Designing a minibinder for FliW

The binder covers a surface of strands and loops on Brachyspira flagellar assembly factor FliW, where nonpolar side chains lie among charged and polar ones. The structures and binding effects described here are all computed, and none has been measured.

Target sequence, possibly a single domain: MPEIESRILGKVEVSDNNLYHLNGSILAFEDYDEFYLLNMDEEGTFKILQSKDDKNICFILIDPFLVFKDYKPDVHDNDIKLLEIEKEEDIHLLTIVTIPNDNFKAMSANLIAPIVFNIKNHKARQCTVIGDKYNTRHPILSENNAENNNNKEEKS

Starting binder, 89 residues: MTKEELRELMRIELSREEVESLYEQAKEVEKLVEESGNEADLKLVKSMVKLFKRMLKNFEEDDEPIIIYDNEGFVLDILEELVERYENQ

Predicted complex (target, then binder):
């Protein structure tokens, strides 16, 4: 099996089942198409989206539905069409995690711009959620951050 | 702004010392969550502990900082500022 180097995971065996085509949909990374979606553990809570071409280009992803019980992303029809999604069961949706340098409790997920994976054809795309309910930094720890009742800062 | 400039703004470097601190903080939260009995939160925190532990293992072979990217925080702020600027003309 082929092996790649990930700065987070070290040397990892990969296969075509892990390989996705982002088609330049990640902002600022338009030159990077091929990424491996890798499990950090067997639970699947975190995943690593690792560039095939550069060990230092990677994103930490979390399954937002495991953390934010009220998360209901509404993705543009055009994104669904570009991904060629035919069935909801083919959708795997993950969000980018931000880790502040030394503040574990400030770890957050980007709920307004999830990465949507079509697990059948291995296309993926960073999509923007319709509406104004979500932003780029939703705290992951469970101190009741499922909605904005703890913090009324809706700007940005 | 160039792609390289935008990537630099989005770049987060985690030193070994910073990951050690994050790992210690996660372990403290794990203890508190174990006492609470919330199994979903415990599963989440245990996964975070495993993430940092995996990172620390890699520092044994490569002492360079770990690089990750905060892709969307600055982009959305920049786009919103540009929209506001043009709409106020």

Each step alters the baseline, the best design so far. Residues belong to the binder unless marked as the target's.

Step 1. Ala26, in helix 2, rests against target Phe104. What does Ala26Leu do? Prediction: The replacement is predicted to be helpful and enters the baseline. Leu26 makes no lasting target contact in this model, and Gln25 and Met48 lose interactions with target Phe104. The contacts do not explain the gain, though leucine might improve packing within the binder.

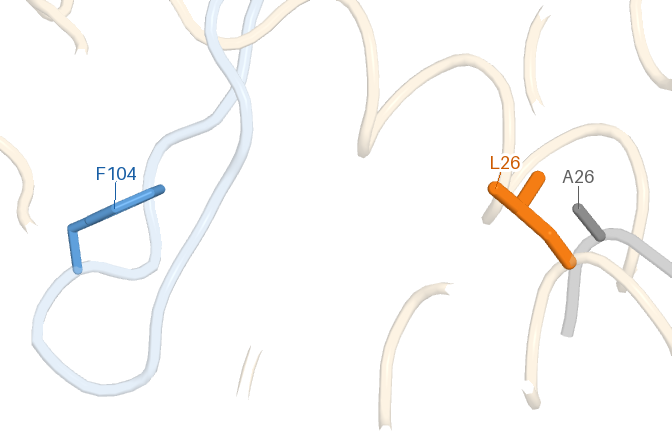
Ala26Leu beside target Phe104, with the old side chain gray, the new one orange and the target's residues blue. The close-ups each come from a single predicted structure, whose polar contacts are dashed; the text follows the consensus of the predictions, so the two can differ.

Step 2. Met48, in helix 3, lies against target Phe46. How does Met48Ile fare? Prediction: It is expected to be harmful, so methionine stays. Ile48 touches target Phe46, Met107 and Leu141, but Asn58 loses its hydrogen bond to the backbone of target Arg7. A side chain branched near the backbone may suit this helical site less well than flexible methionine.

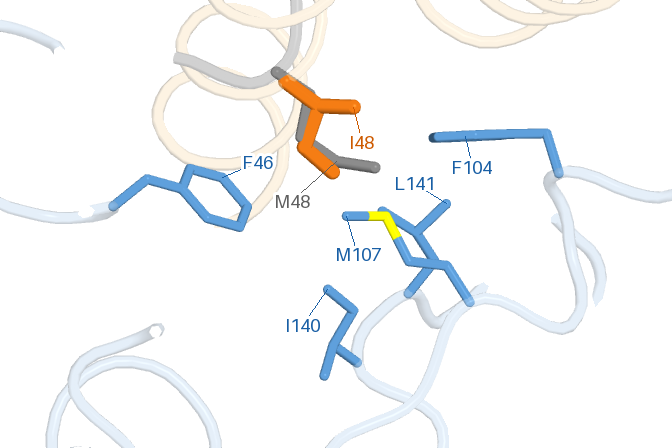
Met48Ile with target Phe46, Phe104, Met107, Ile140 and Leu141.

Step 3. Phe59, in helix 3, grazes target Arg7, while Asp77, in helix 4, brushes target Met107, Ser108 and Ala109. What follows from Phe59Asp/Asp77Glu? Prediction: The pair is predicted to be very harmful and is dropped. The model cannot place the binder reliably, leaving no new contacts to interpret. Exchanging an aromatic ring for a charge could disrupt the binder's core, but the two effects cannot be separated.

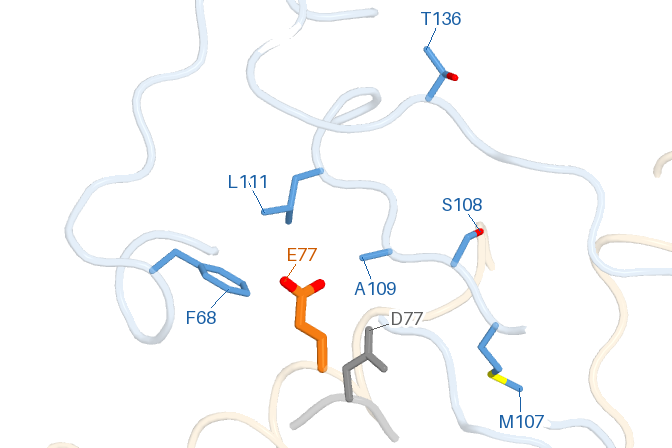
Asp77Glu with target Phe68, Met107, Ser108, Ala109, Leu111 and Thr136.

Step 4. In helix 4, Asp77 skims target residues 107 to 109, and Glu84 has no regular partner on the target. What is the effect of Asp77Ile/Glu84Asn? Prediction: The computed effect is harmful, and the baseline stands. Neither new residue holds a target contact, and Lys50 leaves target Met40. The cause is unclear, although isoleucine and asparagine are not especially good helix formers.

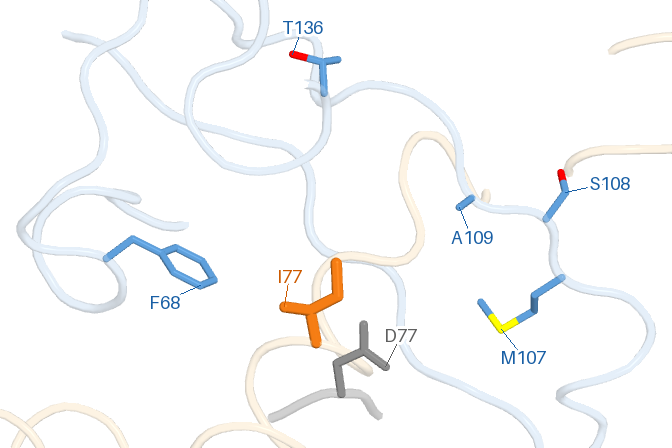
Asp77Ile with target Phe68, Met107, Ser108, Ala109 and Thr136.

Step 5. Met48 still meets target Phe46 from helix 3. What happens with Met48Val? Prediction: Valine is predicted to be harmful and is not kept. It retains that contact, while Asp70 loses its hydrogen bond to target Thr98. Valine and isoleucine both branch at the beta carbon, which suggests that this site prefers a longer, unbranched chain.

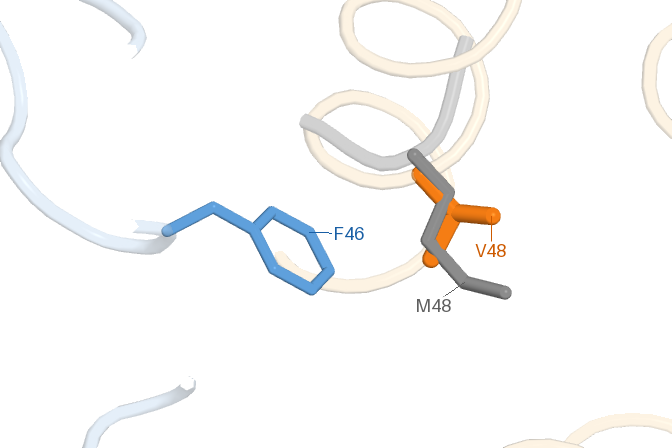
Met48Val beside target Phe46.

Step 6. Phe52, in helix 3, sits against target Ile99. How does Phe52Tyr compare? Prediction: The added hydroxyl is modelled as harmful, so phenylalanine remains. Tyr52 only grazes target Ile99. Some contacts appear elsewhere, but Ile68 loses target Ile99 and Asn71 loses target Ile96. A polar tip probably fits poorly in these nonpolar surroundings.

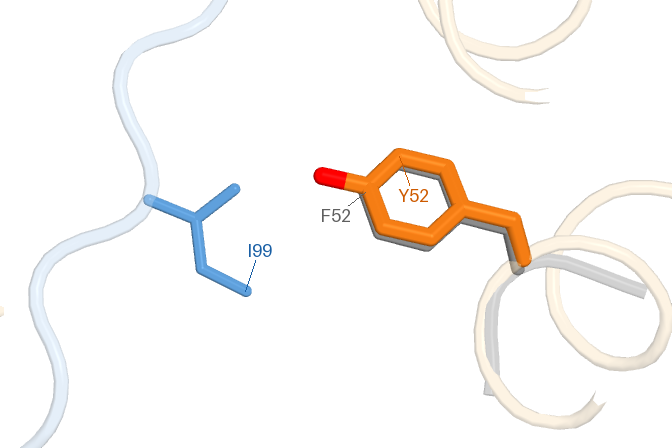
Phe52Tyr beside target Ile99.

Step 7. In helix 3, Asp41 lightly touches target Leu141, and Phe52 leans on target Ile99. What comes of Asp41Ser/Phe52Trp? Prediction: Together they are predicted to be harmful, and both are discarded. Ser41 has no stable target contact, Trp52 keeps target Ile99, and Asn71 again loses target Ile96. As with tyrosine, a larger, more polar ring may fit less well, though Ser41 could share the blame.

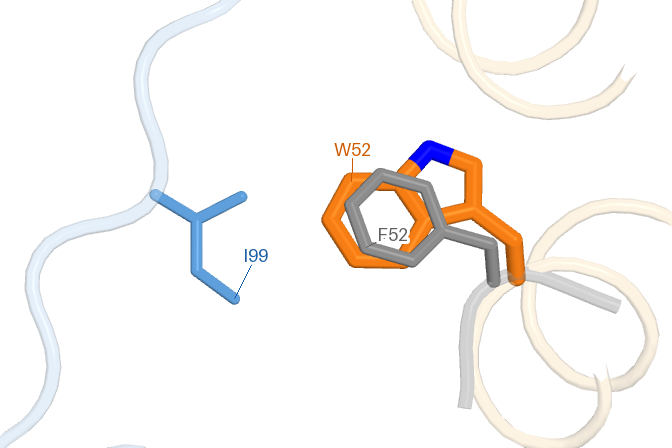
Phe52Trp beside target Ile99.

Step 8. Asn58, in helix 3, hydrogen-bonds to the backbone of target Arg7. Asp70, in strand 2, both touches and hydrogen-bonds to target Thr98. What does Asn58Gln/Asp70Gln do? Prediction: This pair is predicted to be very helpful and joins the baseline. The binder shifts on the target. Gln58 lies along target Arg7 and Leu9 and bonds to the backbone of target Gly10, while Gln70 stays against target Thr98 and bonds to the backbone of target Ile99. The longer amides plausibly reach backbone groups that the shorter residues cannot, but neither earns the credit alone.

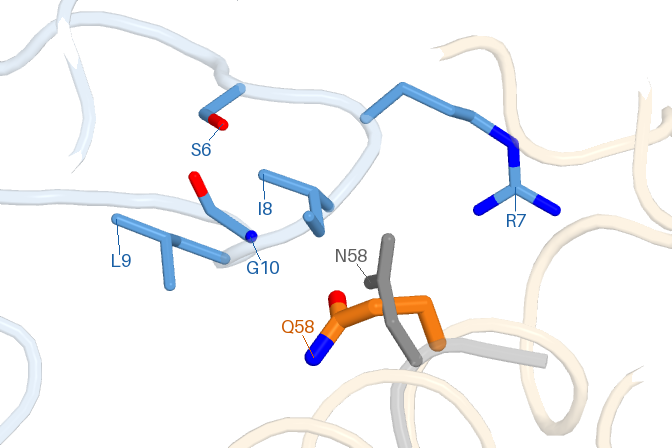
Asn58Gln with target Ser6, Arg7, Ile8, Leu9 and Gly10.

Step 9. In strand 2, Tyr69 contacts target Phe29, Ile57 and Phe59 and pairs backbones with target Cys58. Gln70 touches target Thr98 and bonds to the backbone of target Ile99. How does Tyr69Phe/Gln70Asn fare? Prediction: A very harmful effect is expected, so neither is adopted. Phe69 preserves the tyrosine's contacts, whereas Asn70 keeps target Thr98 but loses the hydrogen bond. The shorter amide is a likely cause, although the missing hydroxyl may also matter.

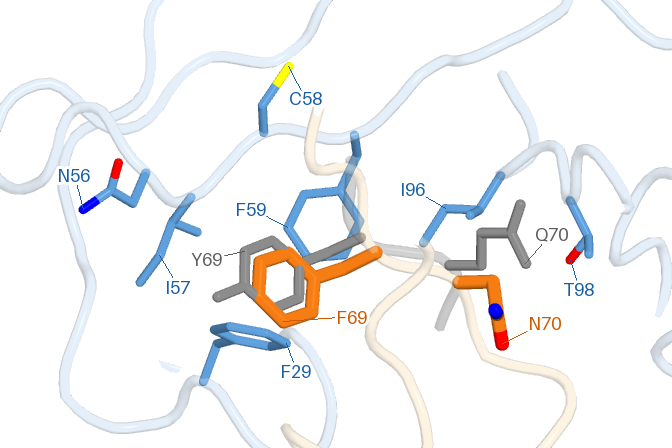
Tyr69Phe/Gln70Asn with target Phe29, Asn56, Ile57, Cys58, Phe59, Ile96 and Thr98.

Step 10. Ser36, in helix 2, has no persistent target contact, and Leu51, in helix 3, nestles among target Ile8, Met40 and Ile60. What follows from Ser36Ala/Leu51Phe? Prediction: The pair is predicted to be harmless, but with no clear gain it is left out. Ala36 stays free of the target, while Phe51 keeps leucine's partners and adds target Leu9 and Ile48. This nonpolar patch seems to have room for a ring without rewarding it.

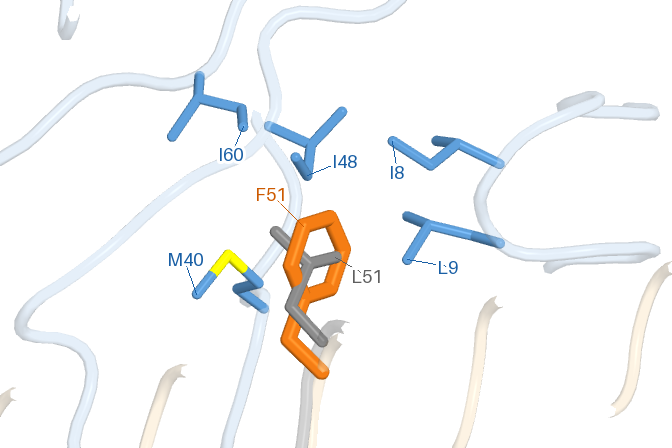
Leu51Phe with target Ile8, Leu9, Met40, Ile48 and Ile60.

Step 11. Val33, in helix 2, makes no lasting target contact. Asn71, in the loop after strand 2, touches target Ile96 and hydrogen-bonds to target Gln126. What is the effect of Val33Ala/Asn71Asp? Prediction: The computation finds it helpful, and both replacements enter the baseline. Asp71 keeps those interactions and adds a hydrogen bond to target Asn110 and another, through its backbone, to target Thr98. Glu72 gains a salt bridge with target Arg137. This polar network may explain the gain, though Ala33, still without a target contact, could help by stabilizing its helix.

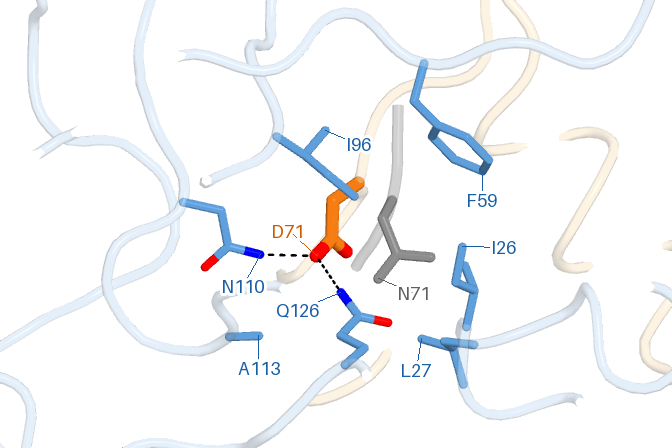
Asn71Asp with target Ile26, Leu27, Phe59, Ile96, Asn110, Ala113 and Gln126.

Step 12. Leu22, in helix 2, brushes target Asp102 and Phe104. Loop residue Asp71 touches target Ile96 and bonds to target Thr98, Asn110 and Gln126. What happens with Leu22Lys/Asp71Val? Prediction: The change is predicted to be harmless, and the baseline is unchanged. Lys22 hydrogen-bonds to target Asn101 and rests on target Phe104. Val71 retains only the backbone bond to target Thr98, and Glu72 loses its salt bridge. Gains and losses may cancel, or the carboxylate may be dispensable.

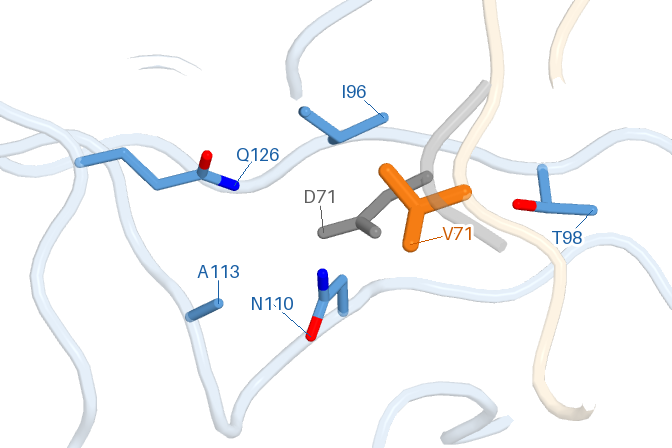
Asp71Val with target Ile96, Thr98, Asn110, Ala113 and Gln126.

Step 13. Loop residue Asn38 grazes target Ser142, and Asp71 still engages target Ile96, Thr98, Asn110 and Gln126. How does Asn38Asp/Asp71Ser compare? Prediction: Computed binding hardly moves, making the pair harmless, and it is not carried forward. Asp38 hydrogen-bonds to target Ser142. Ser71 keeps the bonds to target Thr98 and Asn110 but gives up target Ile96 and Gln126. Aspartate, valine and serine all make the backbone bond, which may matter more than the side chain.

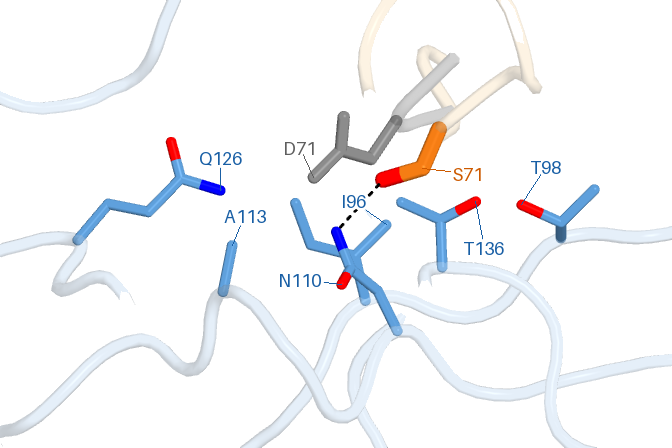
Asp71Ser with target Ile96, Thr98, Asn110, Ala113, Gln126 and Thr136.

Step 14. Leu6, in helix 1, lies on target Leu27 and Ala28. Loop residue Asp62 meets target Arg7 through packing, a backbone hydrogen bond and a salt bridge. What does Leu6Trp/Asp62Trp do? Prediction: The pair is predicted to be very harmful and is rejected. Trp6 only brushes target Ala28. Trp62 keeps the backbone bond and lies against target Arg7 and Lys55, but cannot form a salt bridge. Poorer packing, the lost charge pairing or both could be responsible.

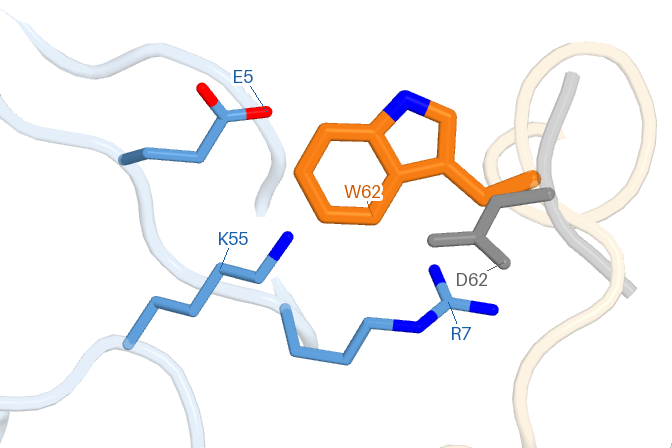
Asp62Trp with target Glu5, Arg7 and Lys55.

Step 15. Glu18 and Leu32, both in helix 2, have no consistent target contact. What comes of Glu18Arg/Leu32Ile? Prediction: The modelled effect is harmless, and the baseline stays. Arg18 forms a salt bridge with target Asp102, Ile32 finds no partner, and Gln58, Pro65 and Ile68 lose contacts with target residues 7 to 9. A peripheral salt bridge may be worth little, or those losses may offset it.

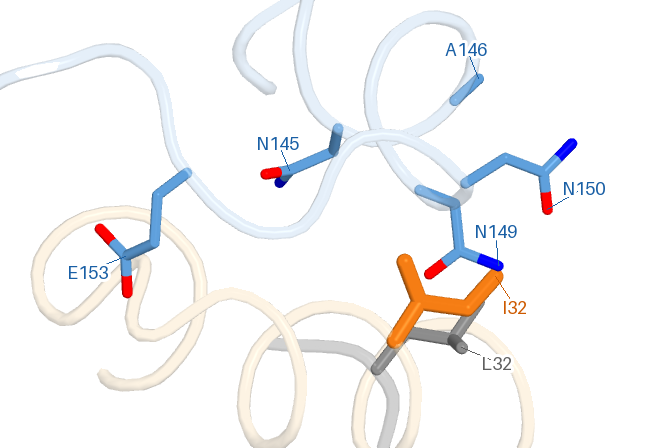
Leu32Ile with target Asn145, Ala146, Asn149, Asn150 and Glu153.

The best design overall comes from step 11 and carries Ala26Leu/Val33Ala/Asn58Gln/Asp70Gln/Asn71Asp. It is predicted to bind far better than the start, with a confidently modelled interface in which Leu26 now rests on target Phe104.

Final binder: MTKEELRELMRIELSREEVESLYEQLKEVEKLAEESGNEADLKLVKSMVKLFKRMLKQFEEDDEPIIIYQDEGFVLDILEELVERYENQ

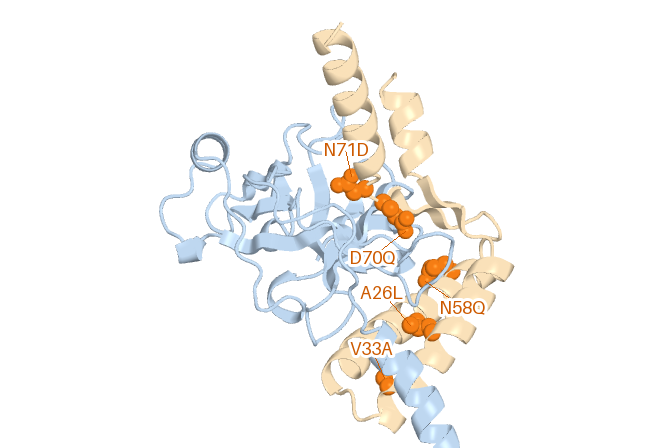
The final complex, with the target pale blue, the binder pale orange and the side chains that differ from the start shown as orange spheres.

The predictions favor a nonpolar face on helix 3: methionine at 48 against target Phe46, Phe104 and Met107, leucine or phenylalanine at 51 by target Ile8, Met40 and Ile60, and phenylalanine at 52. Leucine is preferred to alanine at 26. Along strand 2, Ile68 and Tyr69 cover nonpolar target residues, and Tyr69 pairs backbones with target Cys58.

Around this core, the models favor glutamines at 58 and 70, tested together, reaching the backbone of target Gly10 and Ile99. They also favor keeping Leu6 on target Leu27 and Ala28, and an acidic residue at 62 beside target Arg7. Position 71 appears tolerant, with its backbone bond to target Thr98 preserved.

The predictions argue against beta-branched residues at 48 and tyrosine at 52. On evidence from paired replacements only, they also discourage tryptophan at 6, 52 or 62, aspartate at 59, a shorter amide at 70, and replacing Asp77.